The starting design is a 63-residue minibinder with three helices, modelled against a DUF6795 domain-containing protein from Vibrio vulnificus.

Target: MNKYVLSPEISGHLTLDGKILENKEIYLECGFLKYRYNDETKTDLNGYFHFDPMIHSQWLKKSPLNQSYSYIGIYIIIEKEKIYLWESLFGYNQPFDFIVNNLKNLNCDLSTSEYLYYFKNTIVPNGVDLMLLSRCDIKGYKRREKYESI

Starting design: MSEEDDGNFEIAIDLYQRALRDAKDPSVDSEDVRRLLKFATLYLKVAKKVSFGEAYEFLKRFA

Structure prediction before any mutation:
Amino acid sequence: MNKYVLSPEISGHLTLDGKILENKEIYLECGFLKYRYNDETKTDLNGYFHFDPMIHSQWLKKSPLNQSYSYIGIYIIIEKEKIYLWESLFGYNQPFDFIVNNLKNLNCDLSTSEYLYYFKNTIVPNGVDLMLLSRCDIKGYKRREKYESI
Amino acid sequence: MSEEDDGNFEIAIDLYQRALRDAKDPSVDSEDVRRLLKFATLYLKVAKKVSFGEAYEFLKRFA
């Protein structure tokens, strides 16, 4: 039995233009691209939300290349449209410290623009910078730029 | 082009080529293909320092 952490514990706070959003459904989608898992939660009376860690167990070792890309998407739905608080896709199948540290204390405001955040690769020497997209207050990044989706 | 830019370009091409293969596989969710394309475009955008739209058009040349 091999266990893979698809998503660490997630805790966060949701506002819109500084106003607490209580009882809002928040969705998690994570995993390797062929092993998709979904979870949902709601914000409490103070706008806080929480997801337990998502762990995948399998008998066989993962297939080589297809299972090396790890996805985490956190979103809400407004008027049938997904609005992402966090979206990441990495060629590594283990959560980096910056992922774990940011996901355990997210502060997200829906009025905030989405930014592309860049992190130093601490696993592969001289590796390419790691990227994620978020509307939340992200810490520990090297640089960021505003993301203009079309 | 720096070594970091070369690395981002290689990731972009790999993700794009996986997306093309998976788009022809009926067992693969189309949403997974869309995610691969989105991130391939993002990595290419950074590697070439172009817009998202320009990166997307460039990737179509590998189809």

Helix 2 of the binder lies across the target's strands. Its F39, L42, Y43 and V46 cover a largely hydrophobic surface that includes target L89, Y118, M131 and L133, while its charged residues form salt bridges nearby. Helix 1 reaches target Y69 and V128, and helix 3 touches target Y147. All structures and outcomes here come from computation, and none has been measured in a laboratory.

Each round alters the working design, the best sequence so far. Substitutions always refer to the binder.

## Round 1: L36R/Y43N

Binder L36 grazes target L33 and L89, and Y43 rests on target M131. For the L36R/Y43N variant, the predicted binding affinity declines sharply. The binder can no longer be placed reliably, and the starting design is kept. Burying a charge near the leucines or stripping the aromatic cover from the methionine could each be costly.

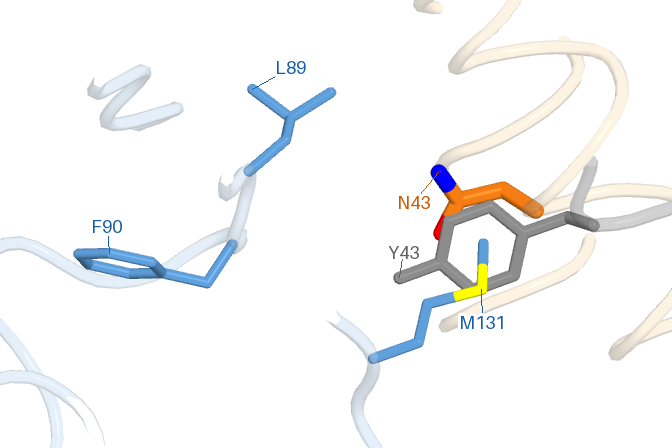
Y43N with target L89, F90 and M131; close-ups show the old side chain in gray, the new in orange and target residues in blue. Throughout, dashed lines are the polar contacts of just the one model drawn; the description keeps to bonds found in a majority of the models.

## Round 2: L15N/F52W

Binder L15 contacts target Y69 and L89, and F52 meets target Y147. In terms of predicted binding, L15N/F52W is a step backward. No dependable binding mode emerges. Asparagine may be too polar for the leucine's place, or tryptophan too bulky for the phenylalanine's.

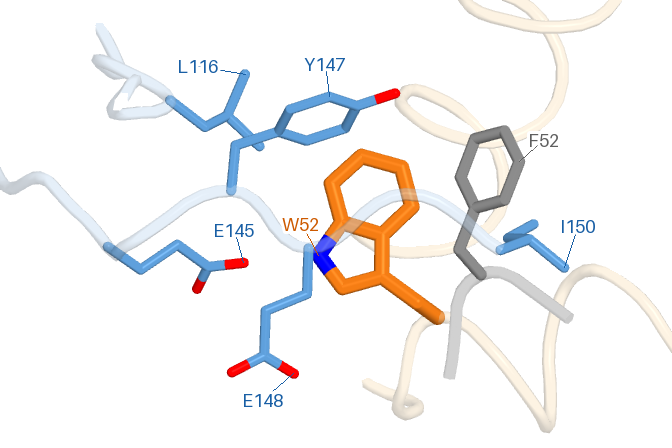
F52W with target L116, E145, Y147, E148 and I150.

## Round 3: E4P/F39I

Binder E4 touches target V128 and hydrogen-bonds to the backbone of D129, despite their like charges. F39 lies over target E87, S88 and L89. For E4P/F39I, modelled affinity falls far below that of the working design, and the binder's position becomes uncertain. A branched isoleucine may fail to cover the strand as a flat ring does, though proline could also disturb helix 1.

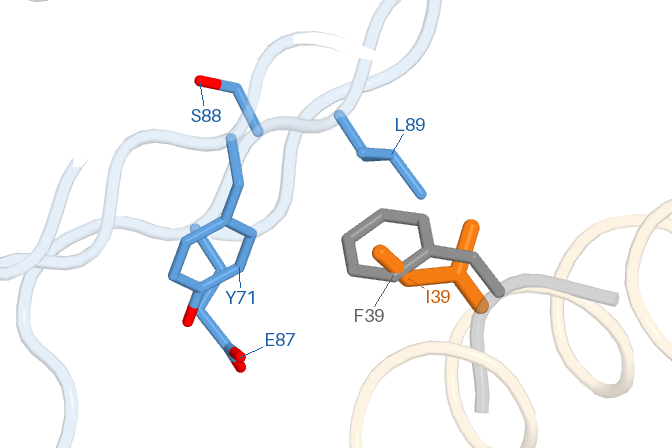
F39I with target Y71, E87, S88 and L89.

## Round 4: N8K/R18Q

Binder N8 touches target V128, and R18 lies along target Y69. N8K/R18Q seems not to matter for predicted binding, so it is not adopted. K8 retains the V128 contact but brings its charge near target R143, while Q18 makes no lasting contact. Binder I11 now reaches target V128 and D25 pairs with target K34, which may offset the losses.

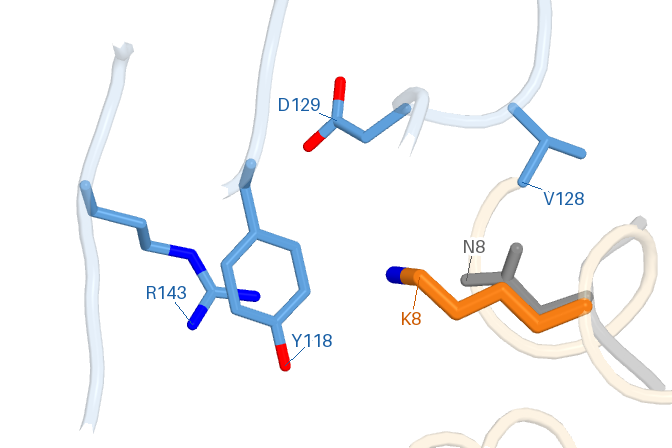
N8K with target Y118, V128, D129 and R143.

## Round 5: E4N/F39L

These substitutions again replace binder E4, beside target V128 and D129, and F39, over target E87 to L89. For the E4N/F39L variant, the computed affinity declines, and the model settles on no clear arrangement. Leucine preserves hydrophobicity but not the ring, so shape may matter at position 39, although position 4 has changed too.

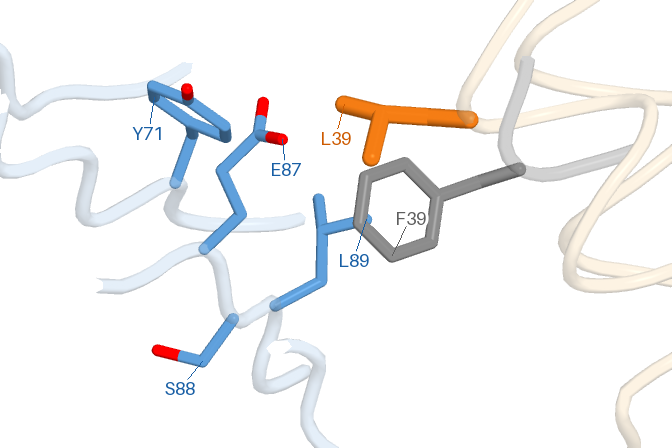
F39L with target Y71, E87, S88 and L89.

## Round 6: G53E

Binder G53, in helix 3, has no persistent contact with the target. In predicted binding, G53E is neither a gain nor a loss, and glycine stays. The glutamate only brushes target I150, probably too peripheral a contact to count.

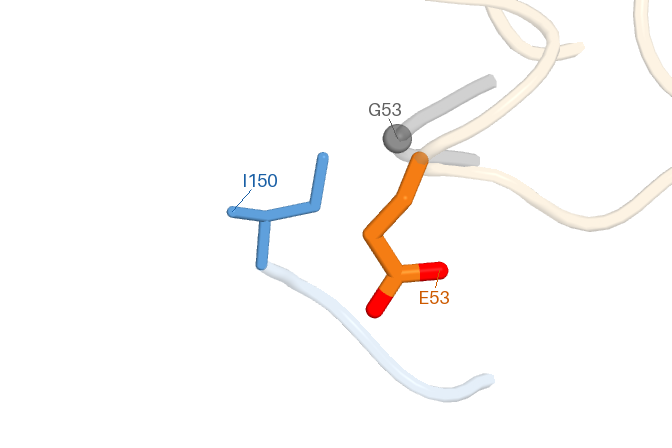
G53E with target I150.

## Round 7: N8F

Binder N8 offers a small polar side chain to the hydrophobic target V128. For N8F, predicted affinity rises, and the variant becomes the working design. The ring contacts target Y118, V128, D129 and M131, while binder Y43 gains a hydrogen bond to the M131 backbone. This single substitution isolates the benefit: phenylalanine apparently covers a hydrophobic patch of which asparagine and lysine reach only the edge.

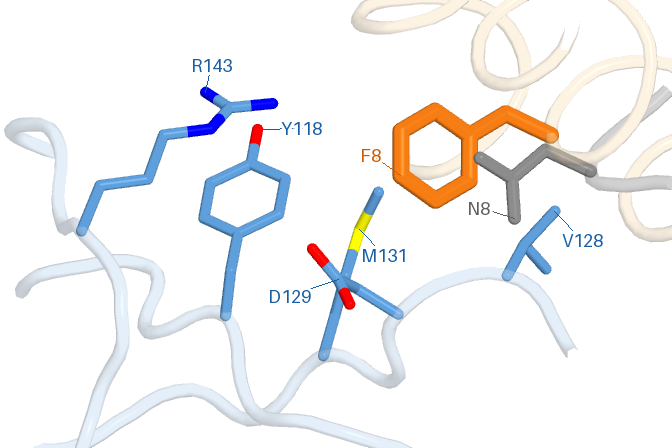
N8F with target Y118, V128, D129, M131 and R143.

## Round 8: R18M/K38I

Binder R18 lies against target Y69, and K38 forms a salt bridge with target E87. R18M/K38I seems to hurt predicted binding badly, leaving no trustworthy model of the complex. Because R18 was replaced without net harm in round 4, suspicion falls more on K38I, which puts a nonpolar group beside an acid.

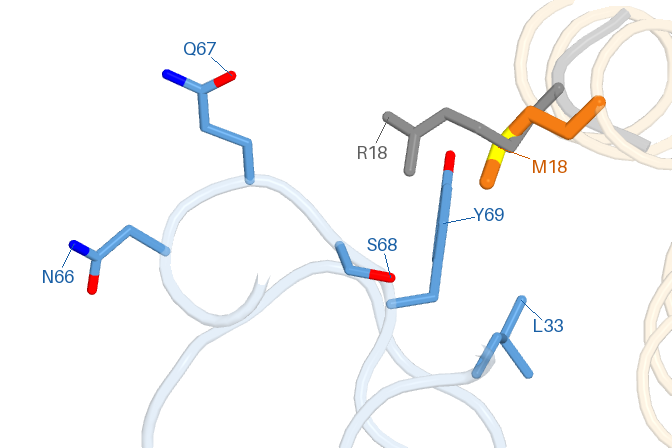
R18M with target L33, N66, Q67, S68 and Y69.

## Round 9: K38A/K45R

Binder K38 and K45 pair with target E87 and E145, respectively. For the K38A/K45R variant, the predicted affinity declines. A38 loses touch with the target, and R45 lies against target Y147 instead of bridging to E145. Both salt bridges are gone, but the echo of round 8 suggests that the one at position 38 matters.

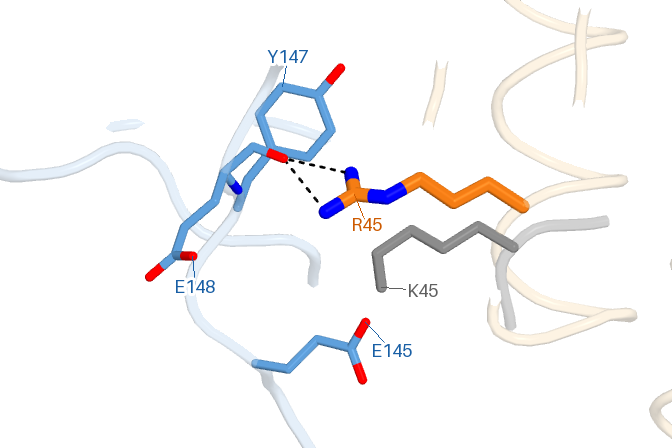
K45R with target E145, Y147 and E148.

## Round 10: E31Q/F39N

Binder E31 contacts target R36, and F39 covers target E87 to L89. In terms of modelled binding, E31Q/F39N is a long step backward, and the docking becomes unreliable. Replacing a large ring with a small amide probably leaves the strand poorly covered, though removing the charge at position 31 may contribute.

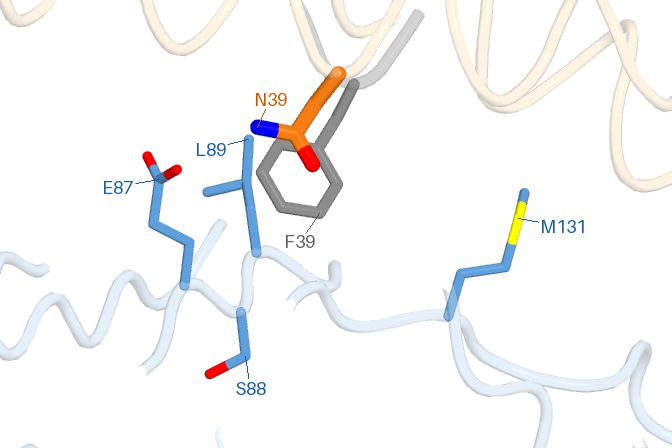
F39N with target E87, S88, L89 and M131.

## Round 11: E4P/D32V

In the working design, binder E4 merely sits near the like-charged target D129, and D32 skims target L33 and R36. For E4P/D32V, predicted affinity stays level, and neither substitution is kept. P4 makes no stable contact, and V32 lightly touches target L33 and K34. The tolerance of proline here points to F39I as the main problem in round 3, although the background now includes F8.

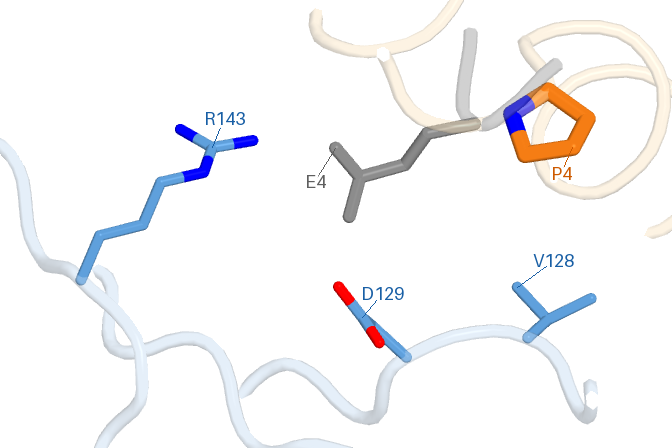
E4P with target V128, D129 and R143.

## Round 12: D32S/K45M

Binder D32 makes glancing contact with target L33 and R36, and K45 bridges to target E145. D32S/K45M seems to help predicted binding, and both substitutions enter the working design. M45 settles against target Y147, S32 only grazes target R36, and binder E31 gains a salt bridge with target K82. Methionine may suit the aromatic surface, and serine may ease crowding of acidic groups, but their effects cannot be separated. The bridge to E145 appears dispensable.

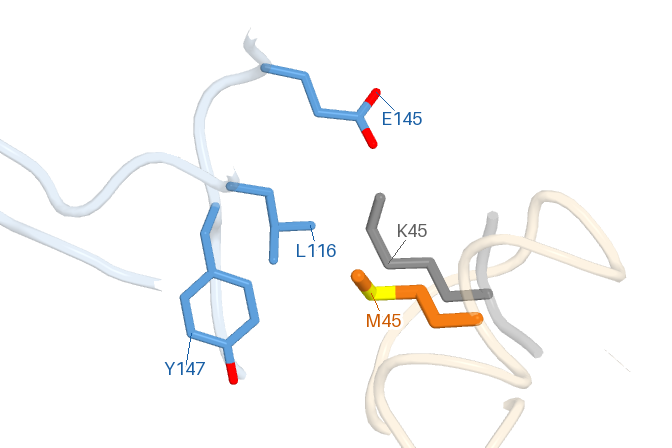
K45M with target L116, E145 and Y147.

## Round 13: S30P

Binder S30, at the start of helix 2, makes no regular contact with the target. For the S30P variant, the computed affinity holds steady, and serine is retained. Proline also stays clear of the target, and a helix's first turn generally accommodates it well.

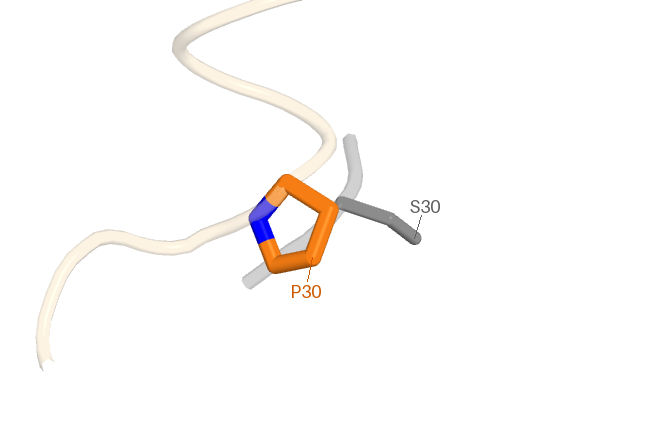
S30P, with no target residue close enough to be drawn.

## Round 14: D29S/F39Y

Binder D29 forms a salt bridge with target R36, and F39 spans target E87 to L89. In predicted binding, D29S/F39Y is a major setback. S29 still touches target R36, but the salt bridge passes to binder E31. Y39 hydrogen-bonds to the target E87 backbone and keeps L89, yet loses S88, and binder F52 leaves target Y147. The added hydroxyl may shift the binder out of its seat, though D29S could share the blame.

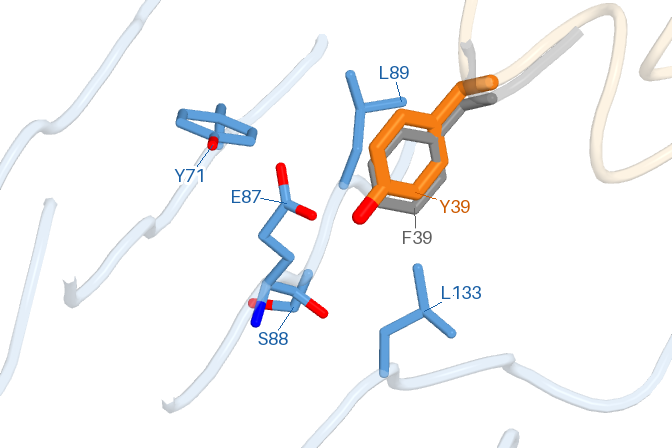
F39Y with target Y71, E87, S88, L89 and L133.

## Round 15: R18Y/S27E

Binder R18 contacts target Y69 and hydrogen-bonds to the Q67 backbone, while S27 just reaches target K34. For R18Y/S27E, modelled affinity stays level, so the working design stands. Y18 lies against target Q67 and Y69 and bonds to the N66 backbone, and E27 pairs with target K34. Losses elsewhere, including binder L15's contact with target L89, may cancel these gains.

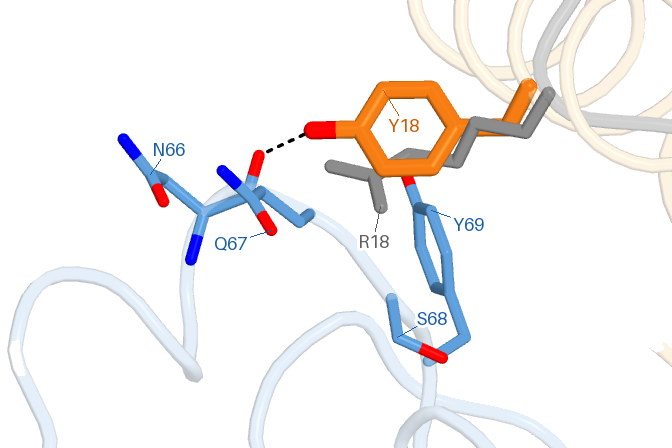
R18Y with target N66, Q67, S68 and Y69.

## Round 16: R35Y/L36S

Binder R35 bridges to target E29 and touches Y71, but lies near the positive target R36. Binder L36 grazes target L89. R35Y/L36S seems to make little difference to predicted binding and is set aside. Y35 contacts target Y71 and L89, S36 remains marginal, and binder R34 gains a salt bridge with target E87. Binder M45 loses target Y147, so the changes may simply balance.

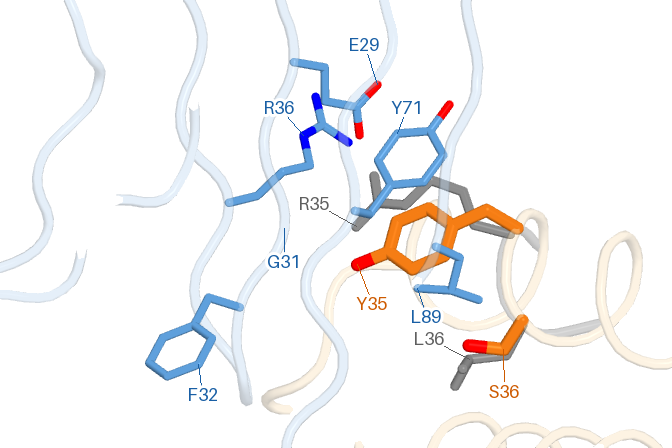
R35Y/L36S with target E29, G31, F32, R36, Y71 and L89.

## Round 17: F8N/R35K

Binder F8 covers target Y118, V128 and D129, and R35 engages target E29 and Y71. For the F8N/R35K variant, the predicted affinity declines. K35 keeps both partners and hydrogen-bonds to target Y84, though it approaches the like-charged K82. N8 only skims target V128 and M131. Since this reverses round 7, the missing ring is the likelier cause.

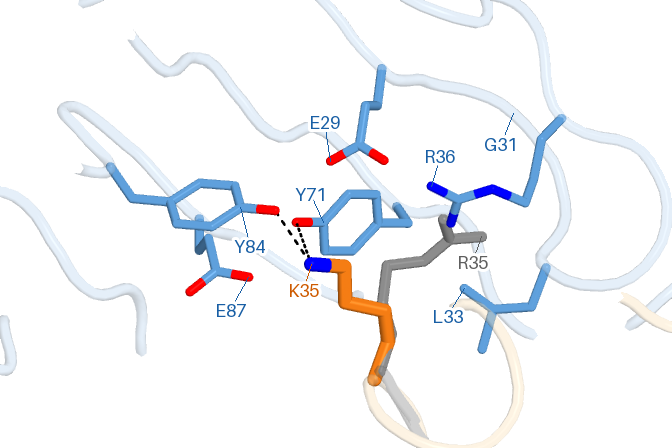
R35K with target E29, G31, L33, R36, Y71, Y84 and E87.

## Round 18: F8L/D14N

Binder F8 lies on the patch around target Y118 and V128, and D14 hydrogen-bonds to target Y69. In terms of computed binding, F8L/D14N is a step backward. L8 reaches only V128, and N14 loses the hydrogen bond. Leucine seems too small to span the patch, but either loss could explain the result.

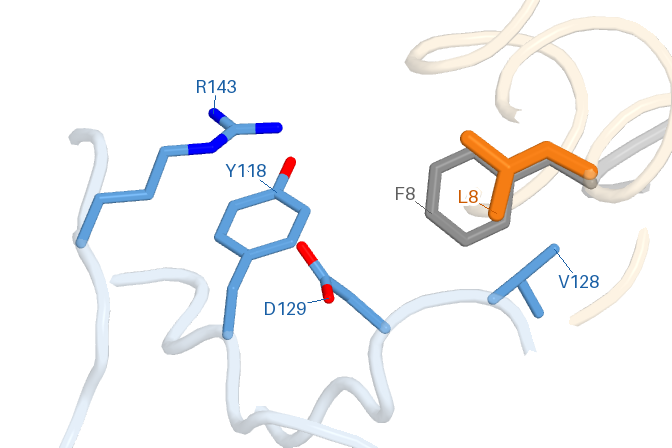
F8L with target Y118, V128, D129 and R143.

## Round 19: R35Y/L42I

Binder R35 pairs with target E29 and touches Y71, close to target R36, while L42 contacts target Y147. For R35Y/L42I, predicted affinity rises greatly, and both substitutions are kept. Y35 hydrogen-bonds to target E29 and lies against E29, Y71 and E87. I42 reaches target L116 and L133 as well as Y147, and binder D29 gains a backbone hydrogen bond with target L33.

Tyrosine plausibly keeps a polar link to E29 without repelling target R36, while isoleucine fits the hydrophobic surface more closely. R35Y brought no net gain in round 16, so L42I may supply the benefit, the two may cooperate, or L36S may have masked the tyrosine's value.

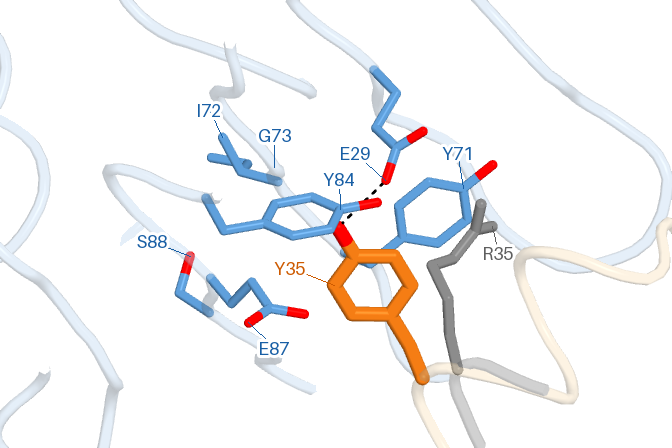
R35Y with target E29, Y71, I72, G73, Y84, E87 and S88.

## What the target favors

The best design overall carries N8F/D32S/R35Y/L42I/K45M. It is predicted to bind far better than the starting design, and its interface is modelled with confidence.

Final design: MSEEDDGFFEIAIDLYQRALRDAKDPSVDSESVRYLLKFATIYLMVAKKVSFGEAYEFLKRFA

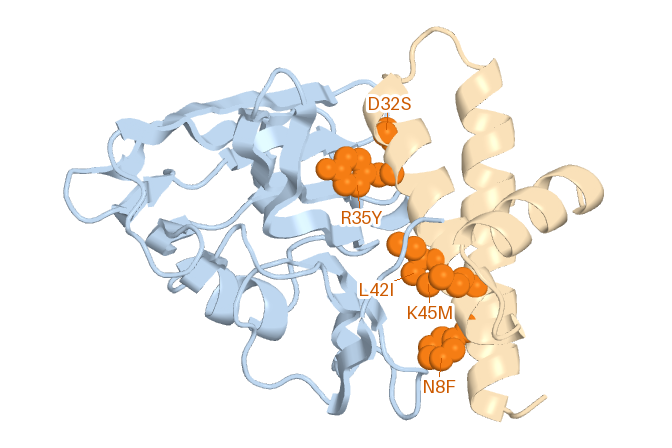
The final complex, with the target in pale blue, the binder in pale orange and side chains that differ from the start as orange spheres.

The predictions favor a hydrophobic core centered on helix 2 and extended by a large ring at binder position 8. Phenylalanine there, covering target Y118, V128 and M131, is the only gain traced to a single substitution. Phenylalanine is also favored at position 39, over target E87 to L89: every variant with isoleucine, leucine, asparagine or tyrosine there fares worse, although each carries a second change.

Around this core, the predictions favor tyrosine at binder position 35 near target E29 and Y71, together with isoleucine at 42 against target L116, L133 and Y147. They also favor methionine at 45 beside target Y147, together with a small serine at 32. A positive side chain at 38 appears useful for pairing with target E87. On weaker evidence, binder L15, Y43 and F52 are worth preserving, as are the polar links from D14 to target Y69 and from D29 to target R36.

Binder positions 4, 18, 30 and 53 appear more forgiving, and extra contacts at the rim do not reliably improve predicted binding. The changes to avoid are those that shrink the core's aromatic side chains, put polar groups on its hydrophobic surfaces or remove the charge at position 38.